Reshaping a nanobody against the quinol monooxygenase YgiN

Our target is YgiN from Pseudomonas: MSIDIVVFFSVSAANRVELGRHFSELAAHTLNEPGCQRFEVYEQSPEAGGFALVERWQDDSAISDHMGMPYTEHFIANAKHLIEHSEVHRLTSLTRD

Our starting binder is this nanobody: QVQLVESGGGLVQAGASLRLSCAASGSIYFTSRAIMGWYRQAPGKQRELVAAINFIGGSTNYADSVKGRFTISRDRAKNMVYLQMNSLKPEDTAVYYCNFRNRYYVVEEDSWGQGTQVTVSS

Backbone model:
């Protein structure tokens, strides 16, 4: 059963461009993973200053594989100091099977 | 948002065995960084690691004081972790707590159960 996840990140205006670049690099690699069904990065309006990452994974193993990839570890190591707050939510679709 | 419920504690004589169980539920997801484990705290002492298991990979870690006597295992299908405690000694007397640690990008989870009492009489 696929797993839907949304992750929210808050970031200061000064760090937004740099964090966005890290997201772009992460997404470029992640979309090639066999277990990745959706991986989209959204920027909130400029005045809100945040990002949303919308993901769908084939199963828990797909998530585990993703979190173990060198490019994911690189993202964590290099983006962590740019992020003020982050939260993760596992979702259940109300409208899809 | 992970909830942990321990069971299996009790009063036993030295040399006996007990098996502790921890059920994980709620908004749970496992990554390669997900670790479940058992800690214990005796009166007046700090909480100490007893045993831990990487929930996906299965690798284990034990405190020296329990090596060879305690075995940690997990059931991935049931989101359960177990602690088999053999050859129990009075010094094993403590409240045993289940712990779940996980990371999703930069988001860290560190959840604890309410504990189950283990008392070993001589």
């Amino acid at each position: 059963m696929s797993i839907d996840i949304v992750v929210f990140f808050s970031v200061s205006a000064a760090n937004r461009v740099e964090l966005g670049r890290h997201f772009s690099e992460l997404a470029a690699h992640t979309l090639n993973e066999p277990g990745c069904q959706r991986f989209e990065v959204y920027e909130q309006s400029p005045e809100a200053g945040g990002f949303a990452l919308v993901e769908r994974w084939q199963d828990d193993s797909a998530i585990s594989d993703h979190m173990g990839m060198p490019y994911t570890e690189h993202f964590i190591a290099n983006a962590k100091h740019l992020i003020e707050h982050s939260e993760v939510h596992r979702l259940t679709s109300l409208t899809r099977d | 948002q992970v909830q942990l419920v321990e069971s299996g504690g009790g009063l036993v004589q030295a040399g006996a065995s007990l098996r502790l169980s921890c059920a994980a539920s709620g908004s749970i997801y496992f990554t390669s960084r997900a670790i479940m484990g058992w800690y214990r705290q005796a009166p007046g002492k700090q909480r100490e690691l007893v045993a831990a298991i990487n929930f996906i990979g299965g690798s284990t870690n034990y405190a020296d004081s329990v090596k060879g006597r305690f075995t940690i295992s997990r059931d991935r299908a049931k989101n359960m972790v177990y602690l088999q405690m053999n050859s129990l000694k009075p010094e094993d007397t403590a409240v045993y707590y289940c712990n779940f640690r996980n990371r999703y990008y930069v988001v860290e989870e560190d959840s604890w159960g309410q504990g189950t009492q283990v008392t070993v009489s001589s």

The site spans target strands carrying I5, V7, E55 and V88, and helices running from around D60 to K80. The binder's CDR3 sets Y104 and Y105 between these elements, while its CDR1 reaches the target's S64, M67 and R90. Numbering is sequential along each chain, with no antibody scheme.

Every structure and binding verdict here is computed, with no experiment behind it. Each trial alters the current lead, our best design so far, beginning with the starting nanobody.

Trial 1 combines S27N, Y104L and Y105H, and the bottom line is poorer predicted binding. In the lead, both tyrosines pack on the target's V7 and M67 and hydrogen-bond to its E55, while S27 only grazes its R90. The variant has no reliable pose. Leucine cannot make those bonds and histidine is shorter, so I suspect the tyrosine replacements. We keep the starting design.

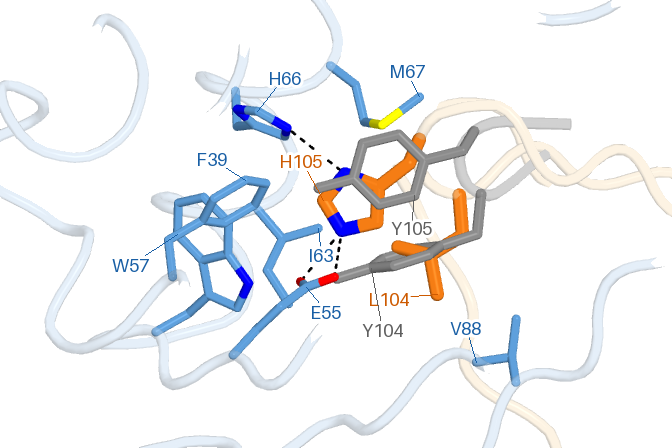
Y105H and Y104L near the target's E55, W57, H66 and M67, with old side chains gray, new ones orange and target residues blue. Here and below, any dashes link polar atoms that lie close in one sampled model; the description keeps to bonds found in a majority of the models.

Trial 2 makes I56Q and V107A, and against the current lead it likely ties on binding. In CDR2, Q56 gains hydrogen bonds to the target's S64 and D60 backbone. In CDR3, the smaller A107 keeps the target's S86 but loses E87 and V88. Gain and loss may cancel, and the lead stays.

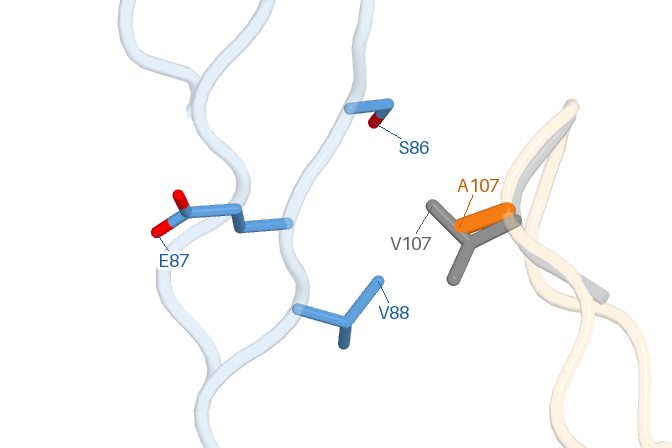
V107A beside the target's S86, E87 and V88.

Trial 3 puts Y104D and V106T on the binder, and predicted binding falls sharply. Y104 had packed among the target's I5, V7, I63 and V88, and V106 against its K80 and I83. No dependable pose emerges. Aspartate would bring negative charge into greasy surroundings beside the target's E55, a plausible cause, though threonine may contribute.

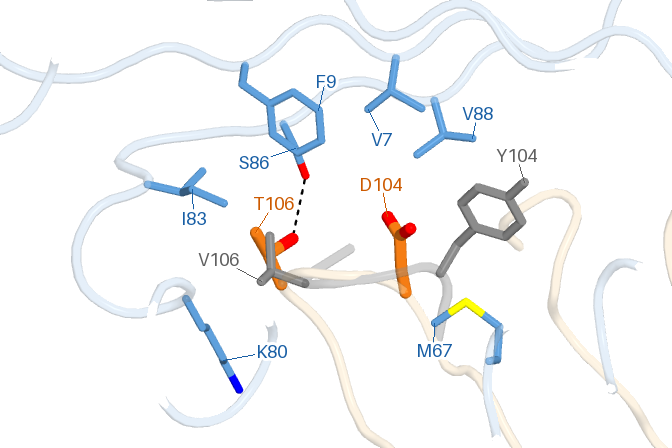
Y104D and V106T with the target's V7, M67, K80, I83 and V88.

Trial 4, with S32P and I56V, gives a better predicted binder than the current lead. In CDR1, S32 had a backbone hydrogen bond to the target's S64, whereas proline packs on S64 and M67. Position 56 only brushes S64 either way. The added packing may explain the gain, and we carry both substitutions forward.

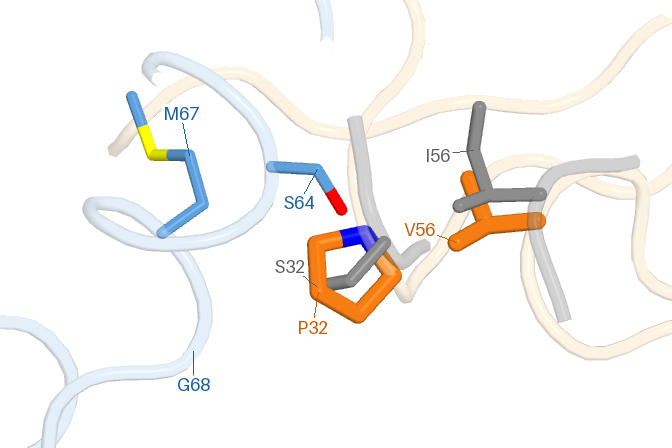
S32P and I56V near the target's S64, M67 and G68.

Trial 5 combines F30T, P32G and D110E, and the bottom line is improved predicted binding. Position 30 loses its faint contacts, G32 scarcely meets the target, and position 110 has no lasting contact before or after.

The neighbors are more telling. The binder's T31 leaves the target's M67 and hydrogen-bonds to R90, while I28 and Y29 lose their holds on R90 and V88. The binder's R33 now packs on M67 and bonds to the S64 backbone. Glycine's flexibility may let CDR1 settle differently, although no substitution is tested alone. All three enter the lead.

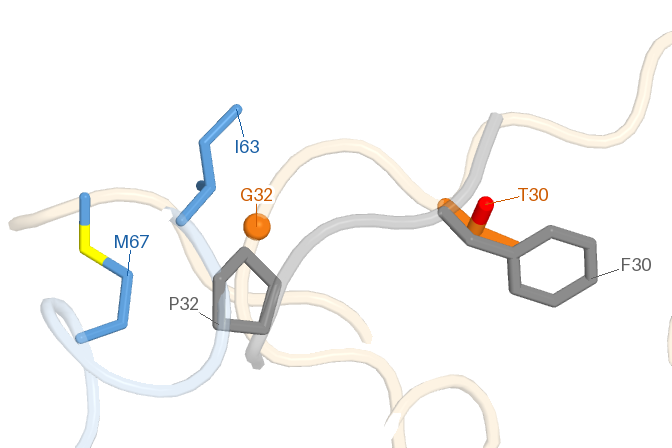
P32G and F30T near the target's I63 and M67, with the old binder laid onto the new pose.

Trial 6 makes T31P and R33P, and against the current lead it likely loses on binding by a wide margin. P31 packs on the target's I5, V88 and R90 but gives up the R90 hydrogen bond. P33 keeps M67 but loses G68 and the S64 bond. The binder's N54, V56 and R103 lose contacts too, suggesting that the rigid prolines disturb more than their own loop.

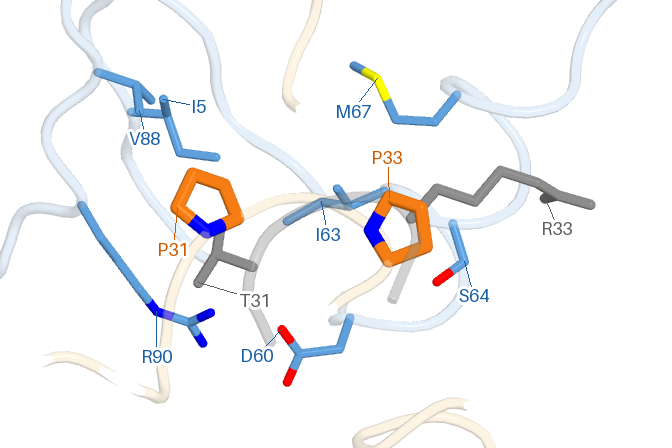
T31P and R33P with the target's I5, S64, M67, V88 and R90.

Trial 7 puts V106E and V107L on the binder, and predicted binding goes down. E106 still packs on the target's K80 and I83 and adds a hydrogen bond to S86, but the longer L107 makes only glancing contact with S86 and V88. Next door, Y104 loses its bond to the target's W57 and Y105 its packing on V7. The new bond apparently does not pay for a less snug CDR3.

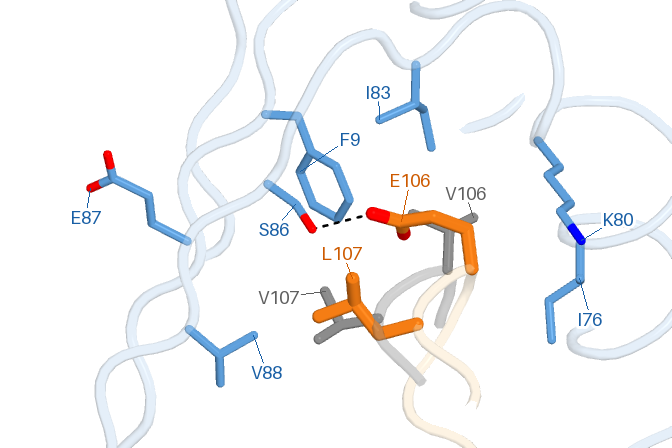
V106E and V107L beside the target's K80, I83, S86 and V88.

Trial 8, with R103M, V106S and V107Y, gives a far worse predicted binder than the current lead. In CDR3, R103 had formed a salt bridge with the target's E73, bonded to the M67 backbone and packed on I76. Uncharged methionine merely skims M67.

S106 loses the target's K80, and both it and Y107 hydrogen-bond to S86. The binder's R33 takes over E73 but releases S64 and G68. Even with these new polar contacts, losing R103 looks costly, though it cannot be blamed alone.

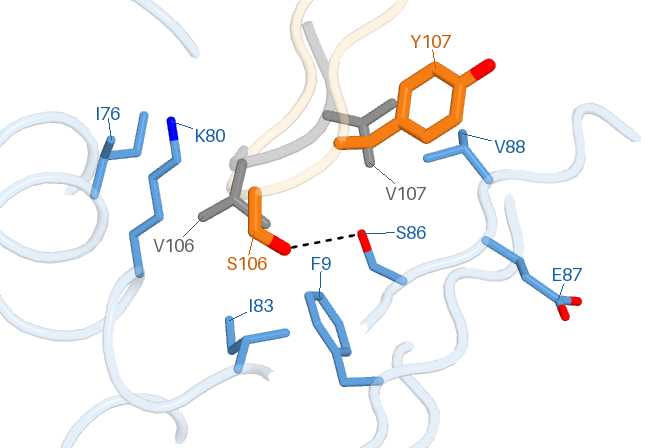
V106S and V107Y near the target's K80, I83, S86 and V88.

Trial 9 combines T31V and Y105E, and the bottom line is much poorer predicted binding. Valine lacks the hydroxyl that suits T31 to the target's R90. Y105 had lain among the target's F9, L26, L53 and F75, bonding to E55 and H66. The pose is now uncertain, but glutamate would probably be unwelcome in that hydrophobic pocket beside another acid.

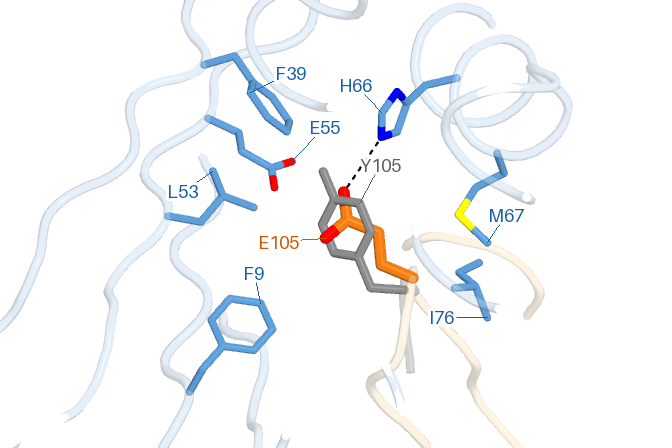
Y105E with the target's F9, L53, E55, H66 and M67.

Trial 10 makes R33P and Y104F, and against the current lead it likely loses heavily on binding. Proline removes the arginine that engaged the target's S64, M67 and G68, and phenylalanine removes the hydroxyl available to E55 and W57. With no trustworthy pose, we cannot divide the damage, although both R33P variants so far fare very poorly.

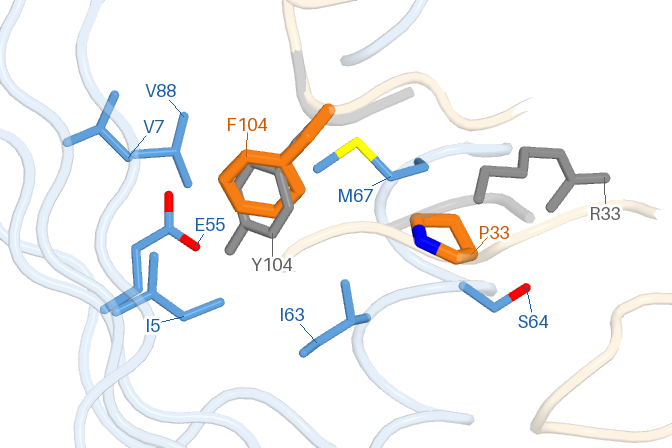
Y104F and R33P near the target's E55, I63, S64 and M67.

Trial 11 puts Y104H, Y105H and V106P on the binder, and predicted binding drops steeply. These positions had covered the target from I5 and V7 across to K80 and I83, and the variant finds no convincing pose. Histidines offer less reach and less hydrophobic surface, while proline constrains the backbone. Any of these could unseat CDR3.

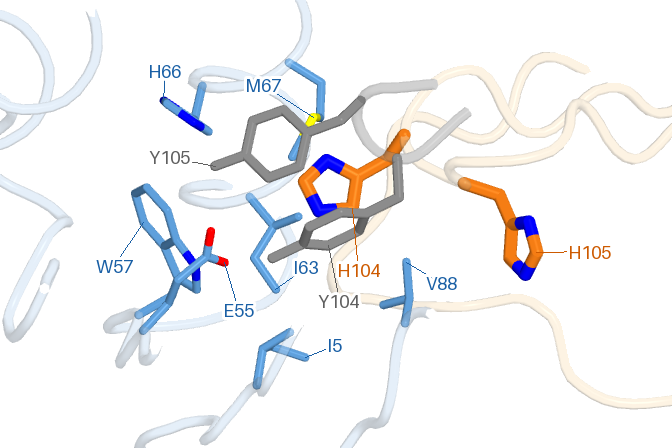
Y105H and Y104H near the target's E55, W57 and H66, with the variant laid onto the earlier design's pose.

Trial 12, with Y29K and G32M, gives a much worse predicted binder than the current lead. Both CDR1 positions had only light contacts, and no reliable pose remains, so contacts do not explain the size of the loss. Perhaps lysine is repelled by the target's R90, or methionine crowds its I63 and M67.

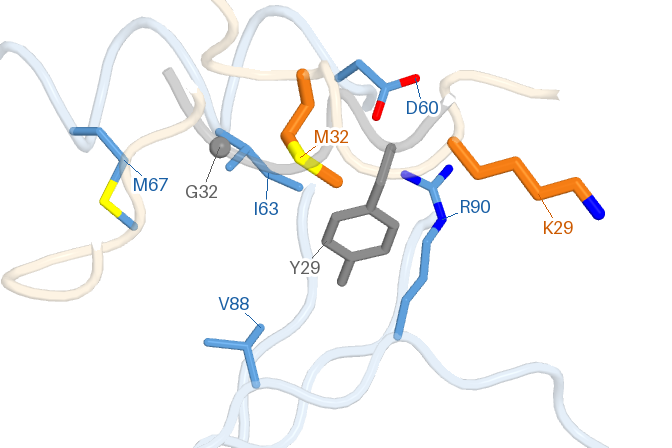
G32M and Y29K near the target's I63, M67, V88 and R90, with the variant laid onto the earlier design's pose.

Trial 13 combines G32N and V107I, and the bottom line is weaker predicted binding. Both gain contacts: N32 packs on the target's S64 and M67 and bonds to S64 through its backbone, and I107 adds E87. Yet the binder's T31 loses its R90 bond and R33 loses S64 and M67. CDR1 slips back toward its starting arrangement, which may outweigh the local gains.

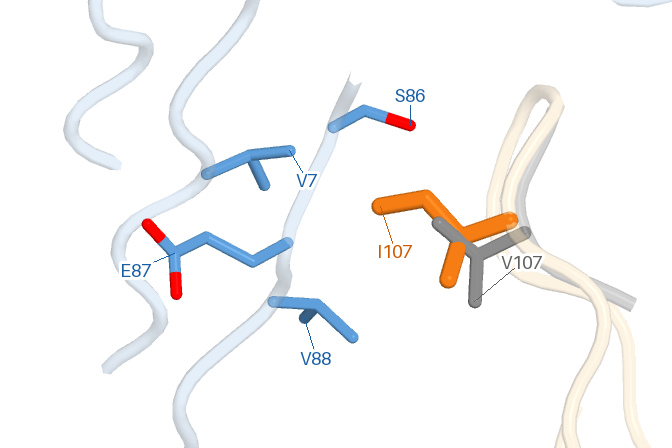
V107I beside the target's V7, S86, E87 and V88.

Trial 14 makes R103S, Y105I and V106L, and against the current lead it likely loses badly on binding. Serine cannot replace the salt bridge to the target's E73, isoleucine cannot bond to E55 or H66, and leucine adds bulk by K80 and I83. No pose is credible enough to separate these effects.

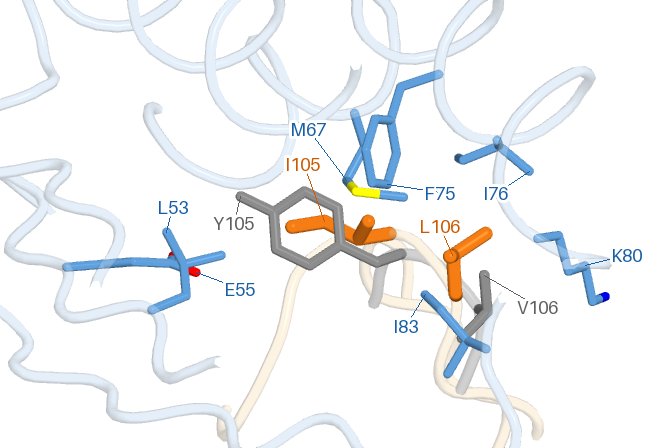
Y105I and V106L with the target's L53, E55, F75, K80 and I83.

Trial 15 puts F55W and G57T on the binder, and predicted binding goes up. Neither CDR2 position had a lasting target contact. The binder's W55 still has none, but T57 now packs on the target's S61. That small added surface is a plausible reason, though tryptophan could help indirectly. Both join the lead.

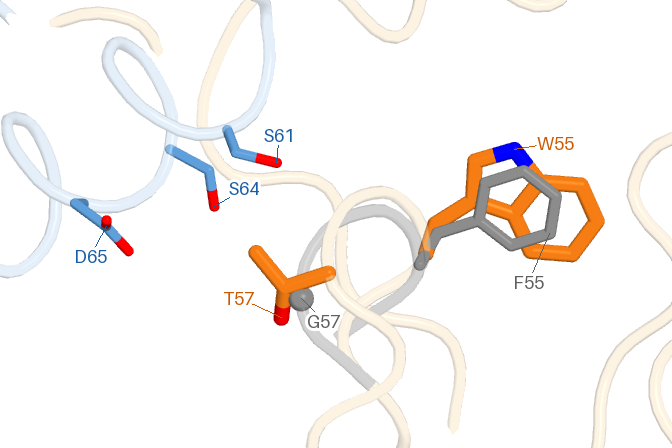
G57T and F55W near the target's S61, S64 and D65.

Trial 16, with M36F and Y104F, gives a worse predicted binder than the current lead. Position 36 has no persistent target contact in either form. F104 keeps the hydrophobic packing but loses the target's E55, both bond and packing, and the neighboring Y105 loses V7, F9 and L26. The hydroxyl may help seat both rings.

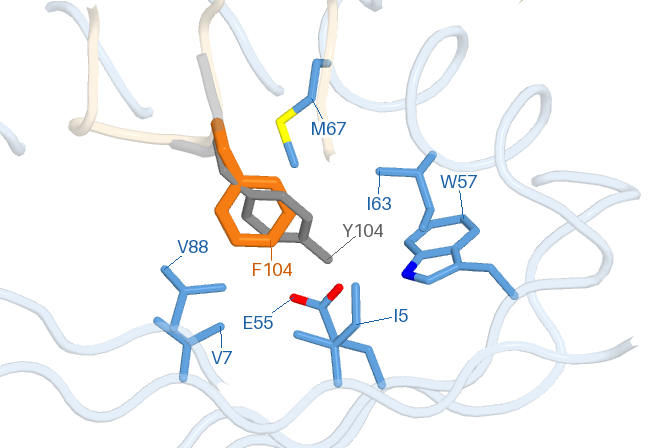
Y104F among the target's I5, V7, E55, I63 and M67.

Trial 17 combines R101K and Y104F, and the bottom line is poorer predicted binding. Position 101 makes no lasting target contact. Again F104 loses the target's E55 and Y105 loses V7 and L26, and here V107 also leaves S86. The same pattern with a different companion substitution strengthens the case for the hydroxyl.

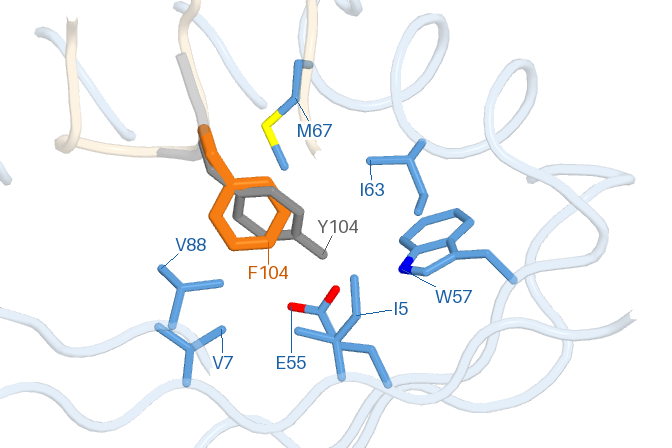
Y104F with the target's V7, E55, W57 and V88.

Trial 18 makes T57H and R103I, and against the current lead it likely loses on binding by a long way. H57 keeps the target's S61 and adds a hydrogen bond to D65. But I103 gives up the E73 salt bridge and the M67 backbone bond, and both CDR3 tyrosines lose some packing. As in the other R103 variants, the missing arginine is a likely culprit.

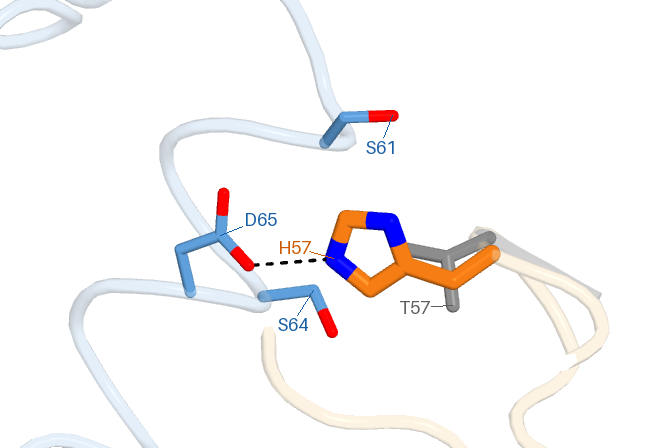
T57H beside the target's S61, S64 and D65.

The best design is therefore that of trial 15, predicted to bind far better than the start, with a confidently modelled interface. It carries F30T, S32G (by way of proline), F55W, I56V, G57T and D110E: QVQLVESGGGLVQAGASLRLSCAASGSIYTTGRAIMGWYRQAPGKQRELVAAINWVTGSTNYADSVKGRFTISRDRAKNMVYLQMNSLKPEDTAVYYCNFRNRYYVVEEESWGQGTQVTVSS

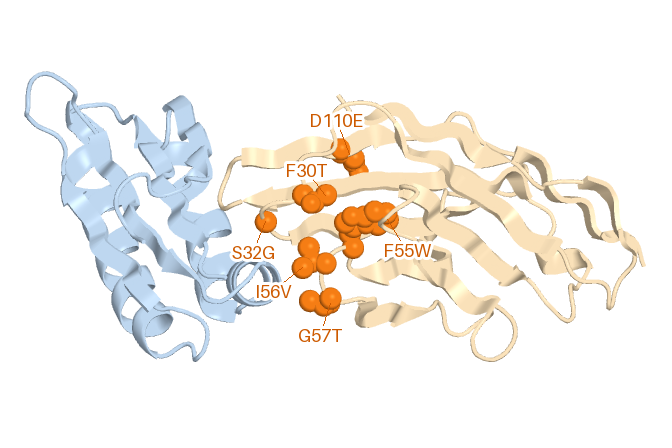
The final complex, with the target pale blue, the binder pale orange and side chains that differ from the start as orange spheres.

So what does this target want? Remembering that substitutions always come in groups here, the predictions favor tyrosines at binder positions 104 and 105, with rings for the hydrophobic pocket and hydroxyls for the target's E55 and H66. They favor arginine at 103 for the target's E73 and M67 backbone, and compact hydrophobic residues at 106 and 107 against its I83 and V88. The binder's E108 adds a salt bridge to the target's K80.

Around this core, they favor T31 bonding to the target's R90, a flexible G32, and R33 against its S64, M67 and G68. In CDR2, N54 bonds to the target's S64, and the small, branched V56 and T57 pack around S61.

They argue against acidic, shorter or hydroxyl-free replacements for the tyrosines, an uncharged 103, proline at 33 and a long side chain at 32. Above all, they discourage gaining one new contact at the expense of those around it.